The target was 50S ribosomal protein L7ae from a Bacillota bacterium. Its site comprised a strand, the lysine-rich helices on either side and the adjoining loops.

Target sequence: MDKVYSMLGLGIKARSLRPGETACKEAIKKRKCNCVIIAEDASFNTKKKFKNLCDNYDIECLVFGNKYKLGNSIGKGVISSIAVCDYNLGKAIKDLIKYHL

The starting binder was a nanobody of 124 residues: QVQLVESGGGLVQAGGSLRLSCAASRRTFALYVRAWFRQAPGKEREFVAKIEVFDGDTTYGDSVKGRFTISRDKGKNTVYLQMDSLKPEDTAVYYCAADVSLNGKGSPENYAYWGQGTQVTVSS

Predicted structure:
Amino acid sequence: MDKVYSMLGLGIKARSLRPGETACKEAIKKRKCNCVIIAEDASFNTKKKFKNLCDNYDIECLVFGNKYKLGNSIGKGVISSIAVCDYNLGKAIKDLIKYHL
Amino acid sequence: QVQLVESGGGLVQAGGSLRLSCAASRRTFALYVRAWFRQAPGKEREFVAKIEVFDGDTTYGDSVKGRFTISRDKGKNTVYLQMDSLKPEDTAVYYCAADVSLNGKGSPENYAYWGQGTQVTVSS
Repeated sequence: MDKVYSMLGLGIKARSLRPGETACKEAIKKRKCNCVIIAEDASFNTKKKFKNLCDNYDIECLVFGNKYKLGNSIGKGVISSIAVCDYNLGKAIKDLIKYHL
Repeated sequence: QVQLVESGGGLVQAGGSLRLSCAASRRTFALYVRAWFRQAPGKEREFVAKIEVFDGDTTYGDSVKGRFTISRDKGKNTVYLQMDSLKPEDTAVYYCAADVSLNGKGSPENYAYWGQGTQVTVSS
């Protein structure tokens, strides 16, 4: 759990993340992201919209954490979604999520 | 670790029905995609059906559309495959699979967790 947030902290410093709904949607549509992370406490409608958008662009859509912890990990306020624009970072995050099951 | 266990396989006459079950361990409530694949001798593993648990969205392989139905039991995190109008071509080992992504895909490499398989044999 904490390692995912640490990796997000490294990702924002490396300019490999696009945080927030508007930036995520733009990154998906431009095919500049490798996966999207959505907060567990994001609304049903938010999750549904991102699921459908990610499907259309063949991008993996993950659910992890909560809005406050996601925002805090990257030095921002409440954030419901983050586009991960680095293949290795996205793969590492998915592997860590699997580890916690 | 997550474990998936299939049951319900067996021998059935062509035209008959079977219902497969896939039970997941109690730590599986974050498995948002559940799927069935099958593998006949000498063939590659073939996508059969998936259900995206978040919204109940289902997808079927072309060879089983209209005959097979995937569903789930919300309370027990168990997934079912109802197989009707069975043909000898449906003979295979059936595997259940699961992944942590919100959206699923039709390729085996996209699934993190697999059961050991259950044999389905359809006689003519």

All structures and binding outcomes described here were computed, and none was measured in an assay. Residues are numbered sequentially along each chain, not by an antibody scheme.

The first design changed the starting binder by F54Y, D55T and A112H, and the predicted effect on affinity was detrimental. In CDR2, Phe54 had rested against target Phe44, Lys47 and Lys48, whereas Tyr54 only grazed the first two. Thr55 gave up salt bridges to target Lys48 and Lys51. These losses probably outweighed a new hydrogen bond from CDR3 His112 to target Tyr99.

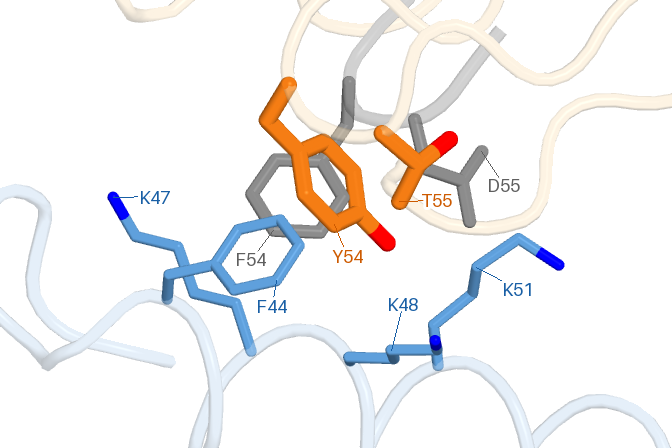
F54Y and D55T are shown beside target Phe44, Lys47, Lys48 and Lys51, with old side chains gray, new ones orange and target residues blue. The close-ups each come from a single predicted structure, whose polar contacts are dashed; the discussion ignores those that don't recur across predictions.

With F29S and A112D, predicted binding went up, and this design became the running best. CDR1 position 29 had no lasting contact before or after. Asp112 kept alanine's packing against target Lys98 and added a salt bridge to it, a plausible source of the gain, although neither change was tested alone.

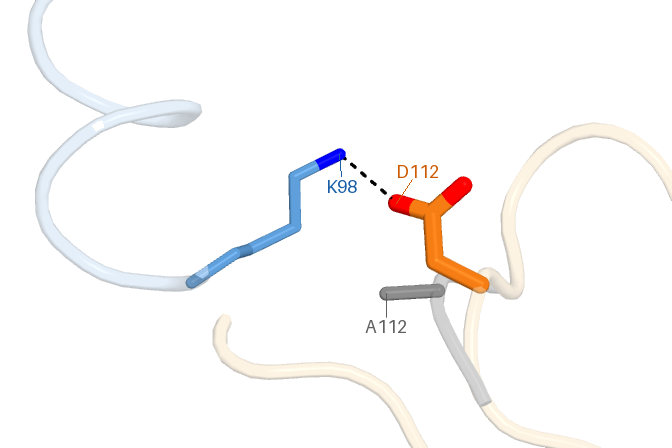
A112D is shown beside target Lys98.

T28I and L102F together undermined the modelled interaction. CDR1 Ile28 made fuller contact than threonine with target Leu101. In CDR3, Phe102 retained leucine's backbone hydrogen bond to target Cys61 and its packing against Lys51, Cys61 and Val63, while also reaching Lys47 and Leu62. The added contacts did not explain the decline.

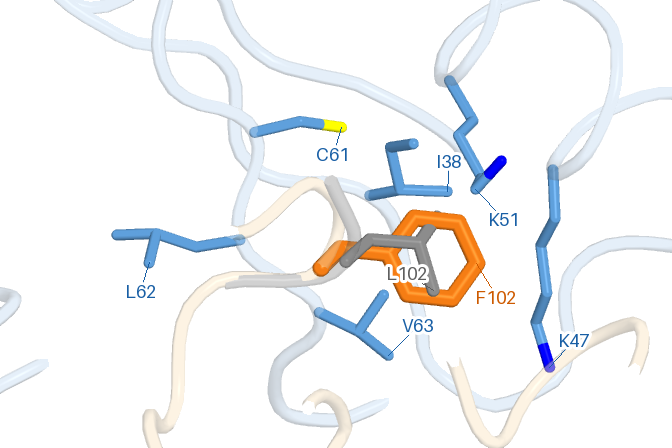
L102F is shown among target Lys47, Lys51, Cys61, Leu62 and Val63.

For S101R with L102R, the predicted binding outlook was strongly negative. Binder Ser101 had hydrogen-bonded to target Glu60, and Leu102 had covered the strand, but the variant could not be placed reliably. Two long, positive side chains may have fitted poorly between the target's lysine-rich helices.

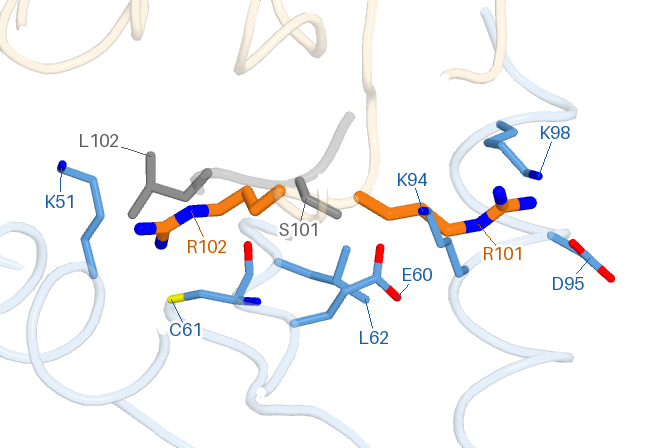
S101R and L102R are overlaid on the earlier design's pose, near target Lys51, Glu60, Cys61, Lys94 and Lys98.

Applying F54L and L102Q yielded a much looser predicted binder, with no dependable pose. The changes removed the aromatic ring beside target Phe44 and put a polar amide where leucine had met target Val63, possibly weakening two hydrophobic patches at once.

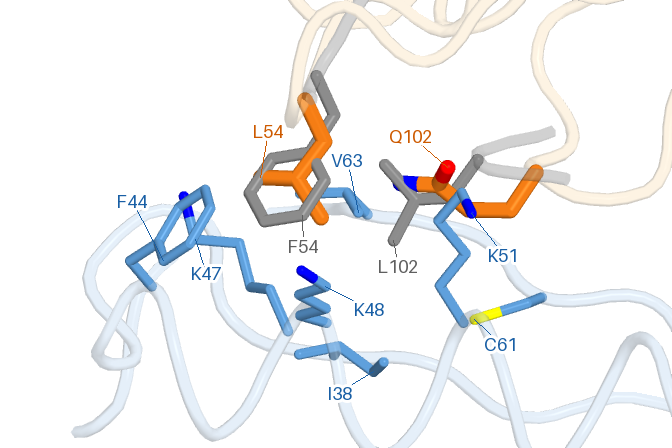
F54L and L102Q are shown near target Phe44, Lys47, Lys51, Cys61 and Val63.

The Y32F and N103D variant was computed to bind far less favorably than the running best, and its position was uncertain. CDR1 Tyr32 had contacted target Val63, while CDR3 Asn103 had hydrogen-bonded to target Asp55 and the backbone of Ile59 and Cys61. Aspartate lacks the amide's hydrogen-bond donor and could be repelled by target Asp55.

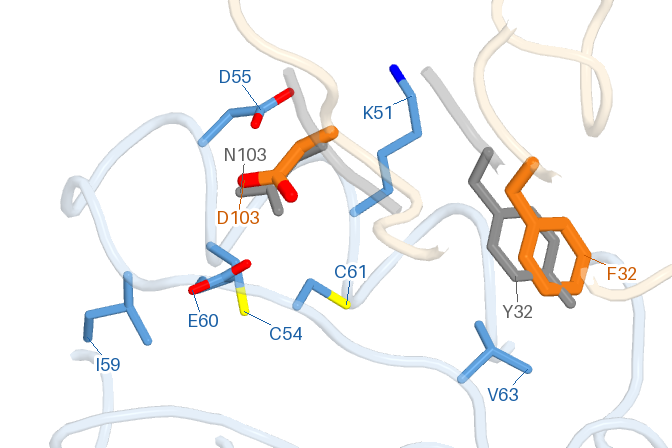
Y32F and N103D are shown near target Asp55, Ile59, Cys61 and Val63.

The expected effect of T28W, D55Q and L102W on affinity was severely detrimental. Thr28 had only brushed target Leu101, but binder Asp55 had paired with target Lys48 and Lys51, and Leu102 had lain on the strand. Lost charge and added bulk were both possible causes, though no credible complex emerged.

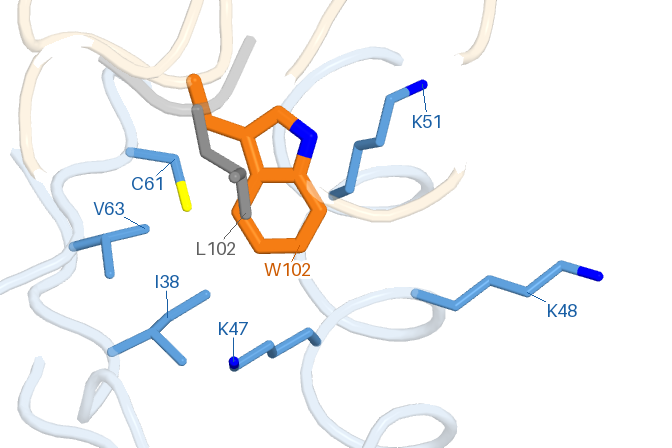
L102W is shown among target Ile38, Lys47, Lys51, Cys61 and Val63.

With D55H and D99Y, predicted binding fell sharply. His55 stayed against target Lys48 and Lys51 without the salt bridges. CDR3 Tyr99 replaced a like-charge approach to target Glu60 with a hydrogen bond, but lost a salt bridge to target Lys94. The missing ion pairs may have mattered, as may the loss of binder Val100's contact with target Ile97.

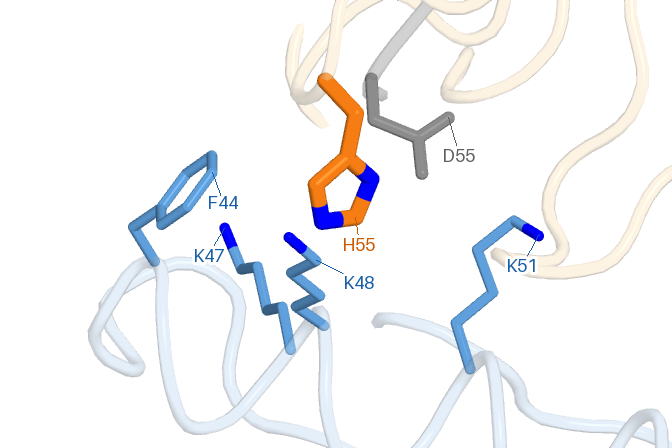
D55H is shown beside target Phe44, Lys47, Lys48 and Lys51.

T28M and N103Y weakened the computed interaction. Met28 made no persistent contact. Tyr103 spread over target Lys51 and Cys54 and kept the hydrogen bond to the Ile59 backbone, but lost those to target Asp55 and Cys61. Broader packing apparently did not replace asparagine's polar fit.

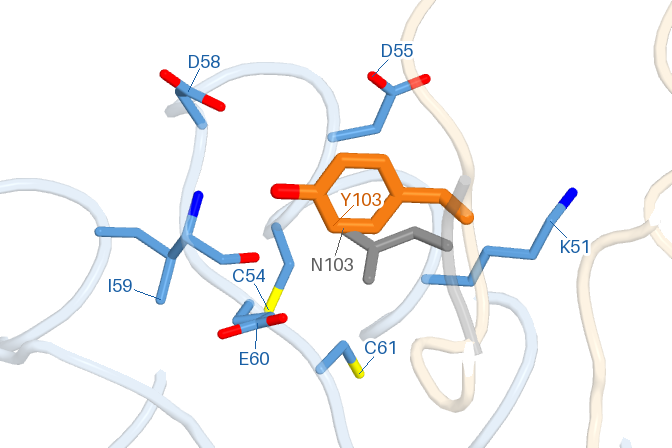
N103Y is shown among target Lys51, Cys54, Asp55, Ile59 and Cys61.

For E52L with V100L, the expected binding outlook was negative. CDR2 Leu52 still touched target Lys51 but could not form glutamate's salt bridge, a likely cost. CDR3 Leu100 remained against target Lys94 and Lys98, exchanging contact with Ile97 for Leu101.

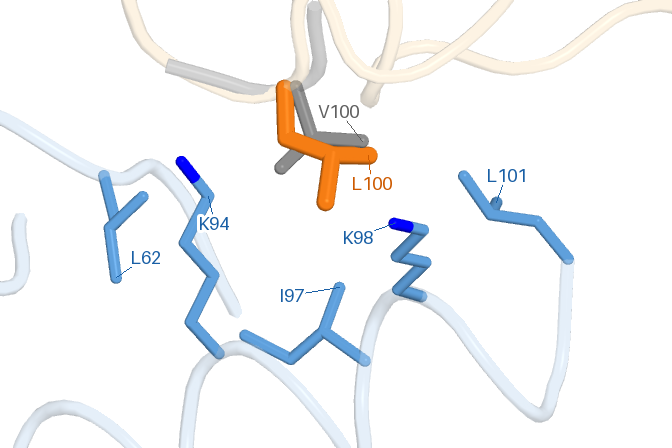
V100L is shown beside target Lys94, Ile97, Lys98 and Leu101.

Introducing Y32I, F54W and D112W gave a looser predicted binder. Ile32 still met target Val63, and Trp54 extended to target Lys51. Trp112 traded the salt bridge with target Lys98 for a hydrogen bond to its backbone, and binder Asp55 lost its salt bridges too. The new contacts seemingly failed to offset the lost charge pairing.

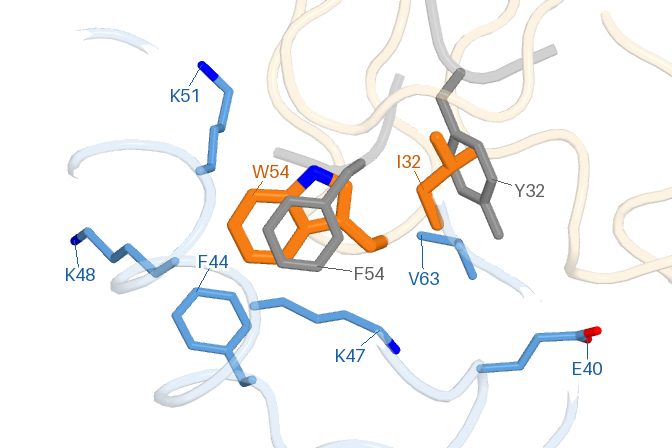
Y32I and F54W are shown near target Phe44, Lys47, Lys48, Lys51 and Val63.

In the modelled complex, the Y32A and P108E variant bound less favorably than the running best. Ala32 scarcely reached target Val63, and CDR3 position 108 had no stable contact in either form. Binder Asp55 and Asp57 also lost salt bridges to target Lys51. Reduced packing at Val63 may have contributed, despite new hydrogen bonds elsewhere.

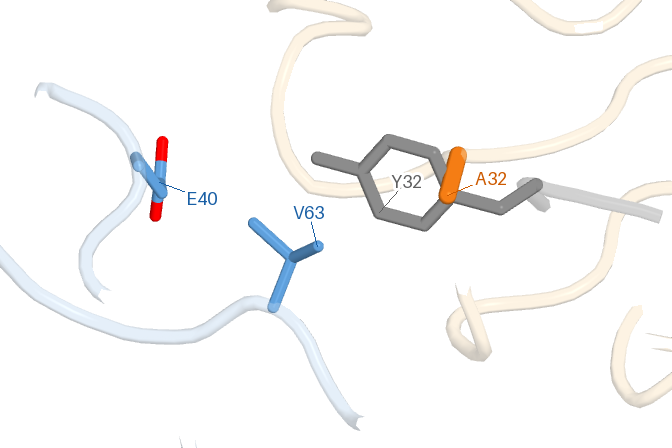
Y32A is shown beside target Glu40 and Val63.

Y32S, D99S and V100D had a strongly detrimental effect on predicted affinity, leaving no trustworthy pose. Val100 had nestled against target Lys94, Ile97 and Lys98, where burying a carboxylate could be costly even near lysines. The binder also lost the ring that met target Val63 and the acid that paired with Lys94, so the cause was not isolated.

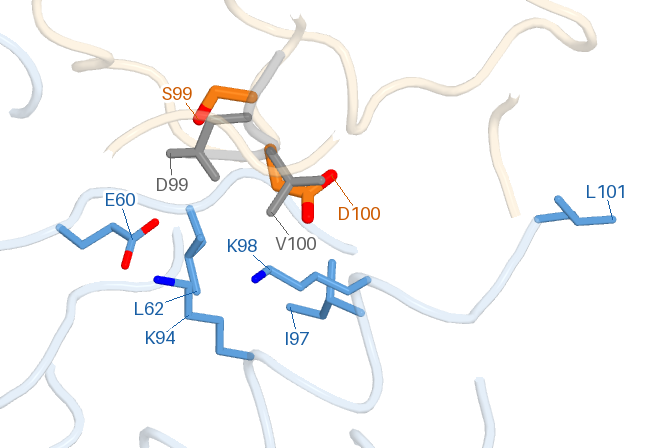
D99S and V100D are shown near target Glu60, Lys94, Ile97 and Lys98.

With A30L, Y32S and V100L, predicted binding rose, and all three changes entered the running best. CDR1 Ala30 had contacted only target Leu101, whereas Leu30 also reached Glu40, Val63 and Phe64. Ser32 made only glancing contact with Val63, and Leu100 kept valine's partners. Binder Val2 and Ser29 gained hydrogen bonds to target Leu101 and Glu40, respectively, although binder Asp55 and Asp57 no longer paired with target Lys51. Since Y32S and V100L had each appeared in poorer designs, Leu30 may have supplied the hydrophobic cover that made this combination work.

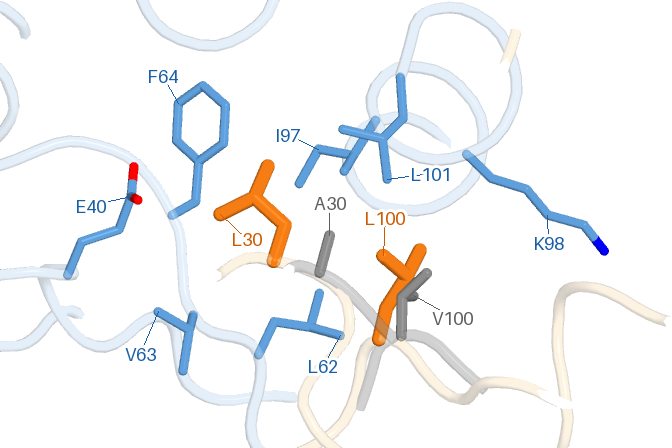
A30L and V100L are shown among target Glu40, Val63, Phe64, Ile97, Lys98 and Leu101.

E52N and G106R undermined the predicted interaction. Asn52 lost the salt bridge to target Lys51 and hardly touched it, while CDR3 position 106 remained without a lasting contact. Binder Asp55 regained its bridge to Lys51, but the result, like that with E52L, suggested a preference for an acid at position 52.

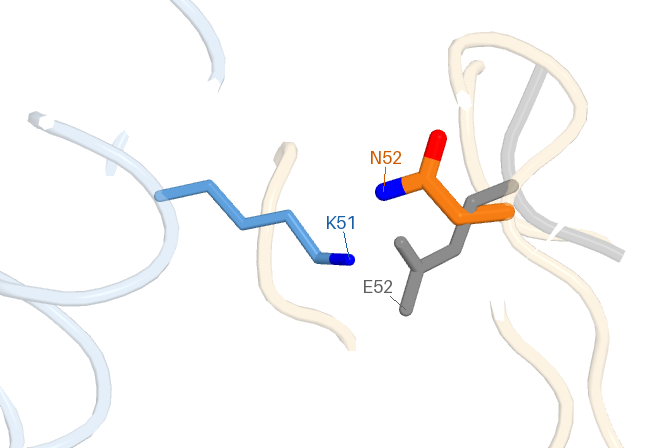
E52N is shown beside target Lys51.

For S29R with L102W, the computed binding outlook was negative. Arg29 replaced a hydrogen bond to target Glu40 with a salt bridge, and Trp102 added contacts with target Ile38 and Phe50. However, binder Leu30 left target Val63, and binder Ser101 lost its hydrogen bond to the target Cys61 backbone. The large indole may have disturbed the fit along the strand.

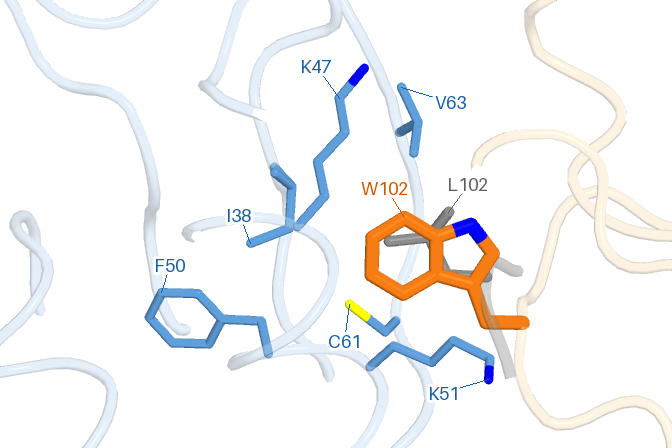
L102W is shown among target Ile38, Lys47, Phe50, Lys51, Cys61 and Val63.

Applying E52S, N103W and D112T yielded a much looser binder in the prediction. Ser52 and Thr112 forfeited salt bridges to target Lys51 and Lys94, respectively. Trp103 leaned on target Lys51 and Asp55 with none of asparagine's hydrogen bonds. Renewed bridges from binder Asp55 and Asp57 to Lys51 apparently could not compensate.

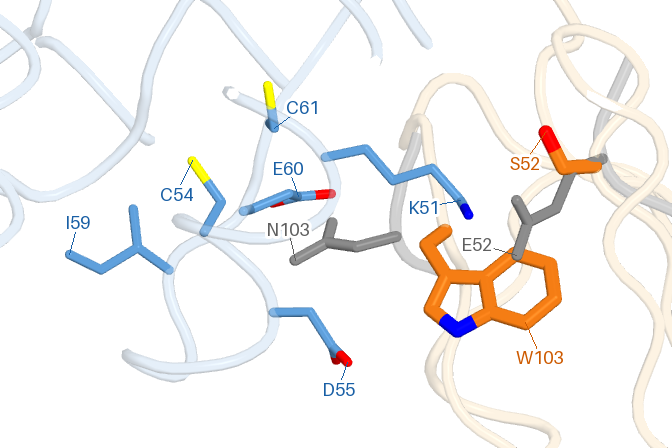
E52S and N103W are shown near target Lys51, Asp55, Ile59 and Cys61.

The S29K, L102Q and Y113F variant was modelled as binding far less favorably than the running best, with no well-defined placement. Ser29 had hydrogen-bonded to target Glu40, and CDR3 Tyr113 to the target Lys98 backbone. Disrupting those bonds while making position 102 polar could account for the drop.

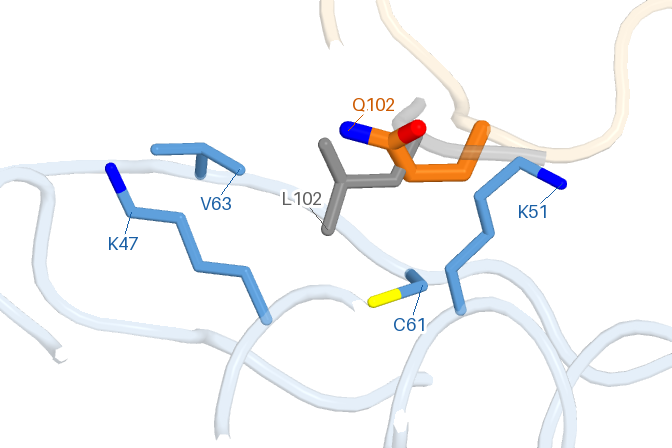
L102Q is shown beside target Lys47, Lys51, Cys61 and Val63.

With D99S and G106P, predicted binding went up, and both changes were kept. Neither new residue held a steady contact with the target. Ser99 removed a negative charge near target Glu60, although binder Asp112 now approached that same acid. Proline in place of glycine may have stiffened CDR3, but the contacts did not settle the cause.

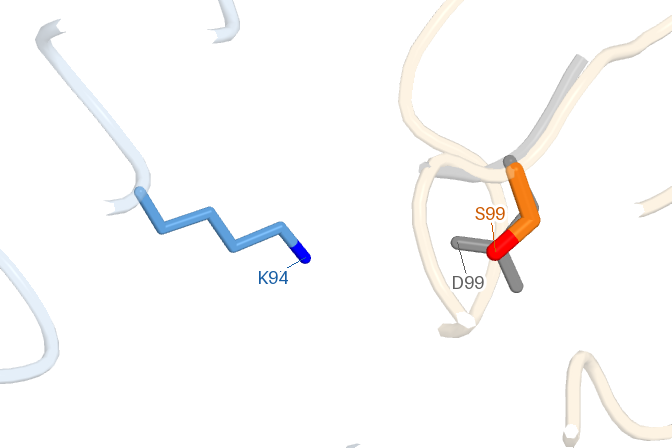
D99S is shown beside target Lys94.

The best design overall carried F29S, A30L, Y32S, D99S, V100L, G106P and A112D. It was predicted to bind far better than the starting nanobody, with a confidently modelled interface.

Final sequence: QVQLVESGGGLVQAGGSLRLSCAASRRTSLLSVRAWFRQAPGKEREFVAKIEVFDGDTTYGDSVKGRFTISRDKGKNTVYLQMDSLKPEDTAVYYCAASLSLNGKPSPENYDYWGQGTQVTVSS

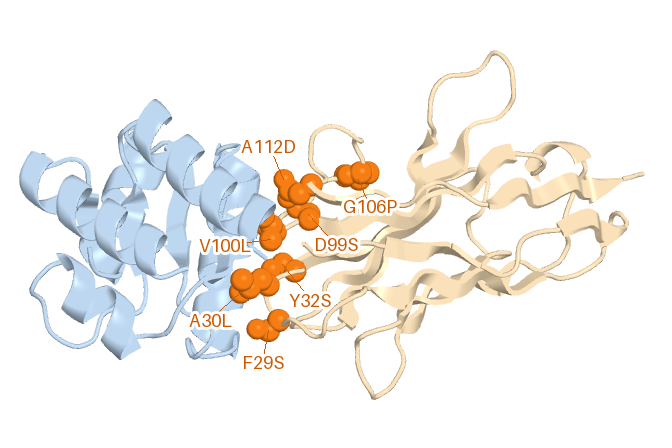
The final complex is shown with the target pale blue, the binder pale orange and the side chains that differ from the start as orange spheres.

The predictions favored a binder anchored on the target strand by CDR3, with leucine at position 102 against target Cys61 and Val63, and asparagine at 103 hydrogen-bonding to the nearby backbone. Around this anchor they favored hydrophobic packing from binder Leu30 onto target Val63, Phe64 and Leu101, from binder Phe54 onto target Phe44, and from binder Leu100 and Tyr113 around target Lys98. Acids at binder positions 52, 55 and 112 suited the target's lysines, while serine at 99 with proline at 106 was favored as a pair. Designs fared worse when they put aromatic, polar or charged residues at 102, aromatic or acidic residues at 103, or an acid at 100, and when they replaced Phe54 or the acids at 52, 55 and 112. Because changes always came in groups, these preferences remained inferences, but extra bulk was repeatedly a poor predicted trade for salt bridges and hydrogen bonds.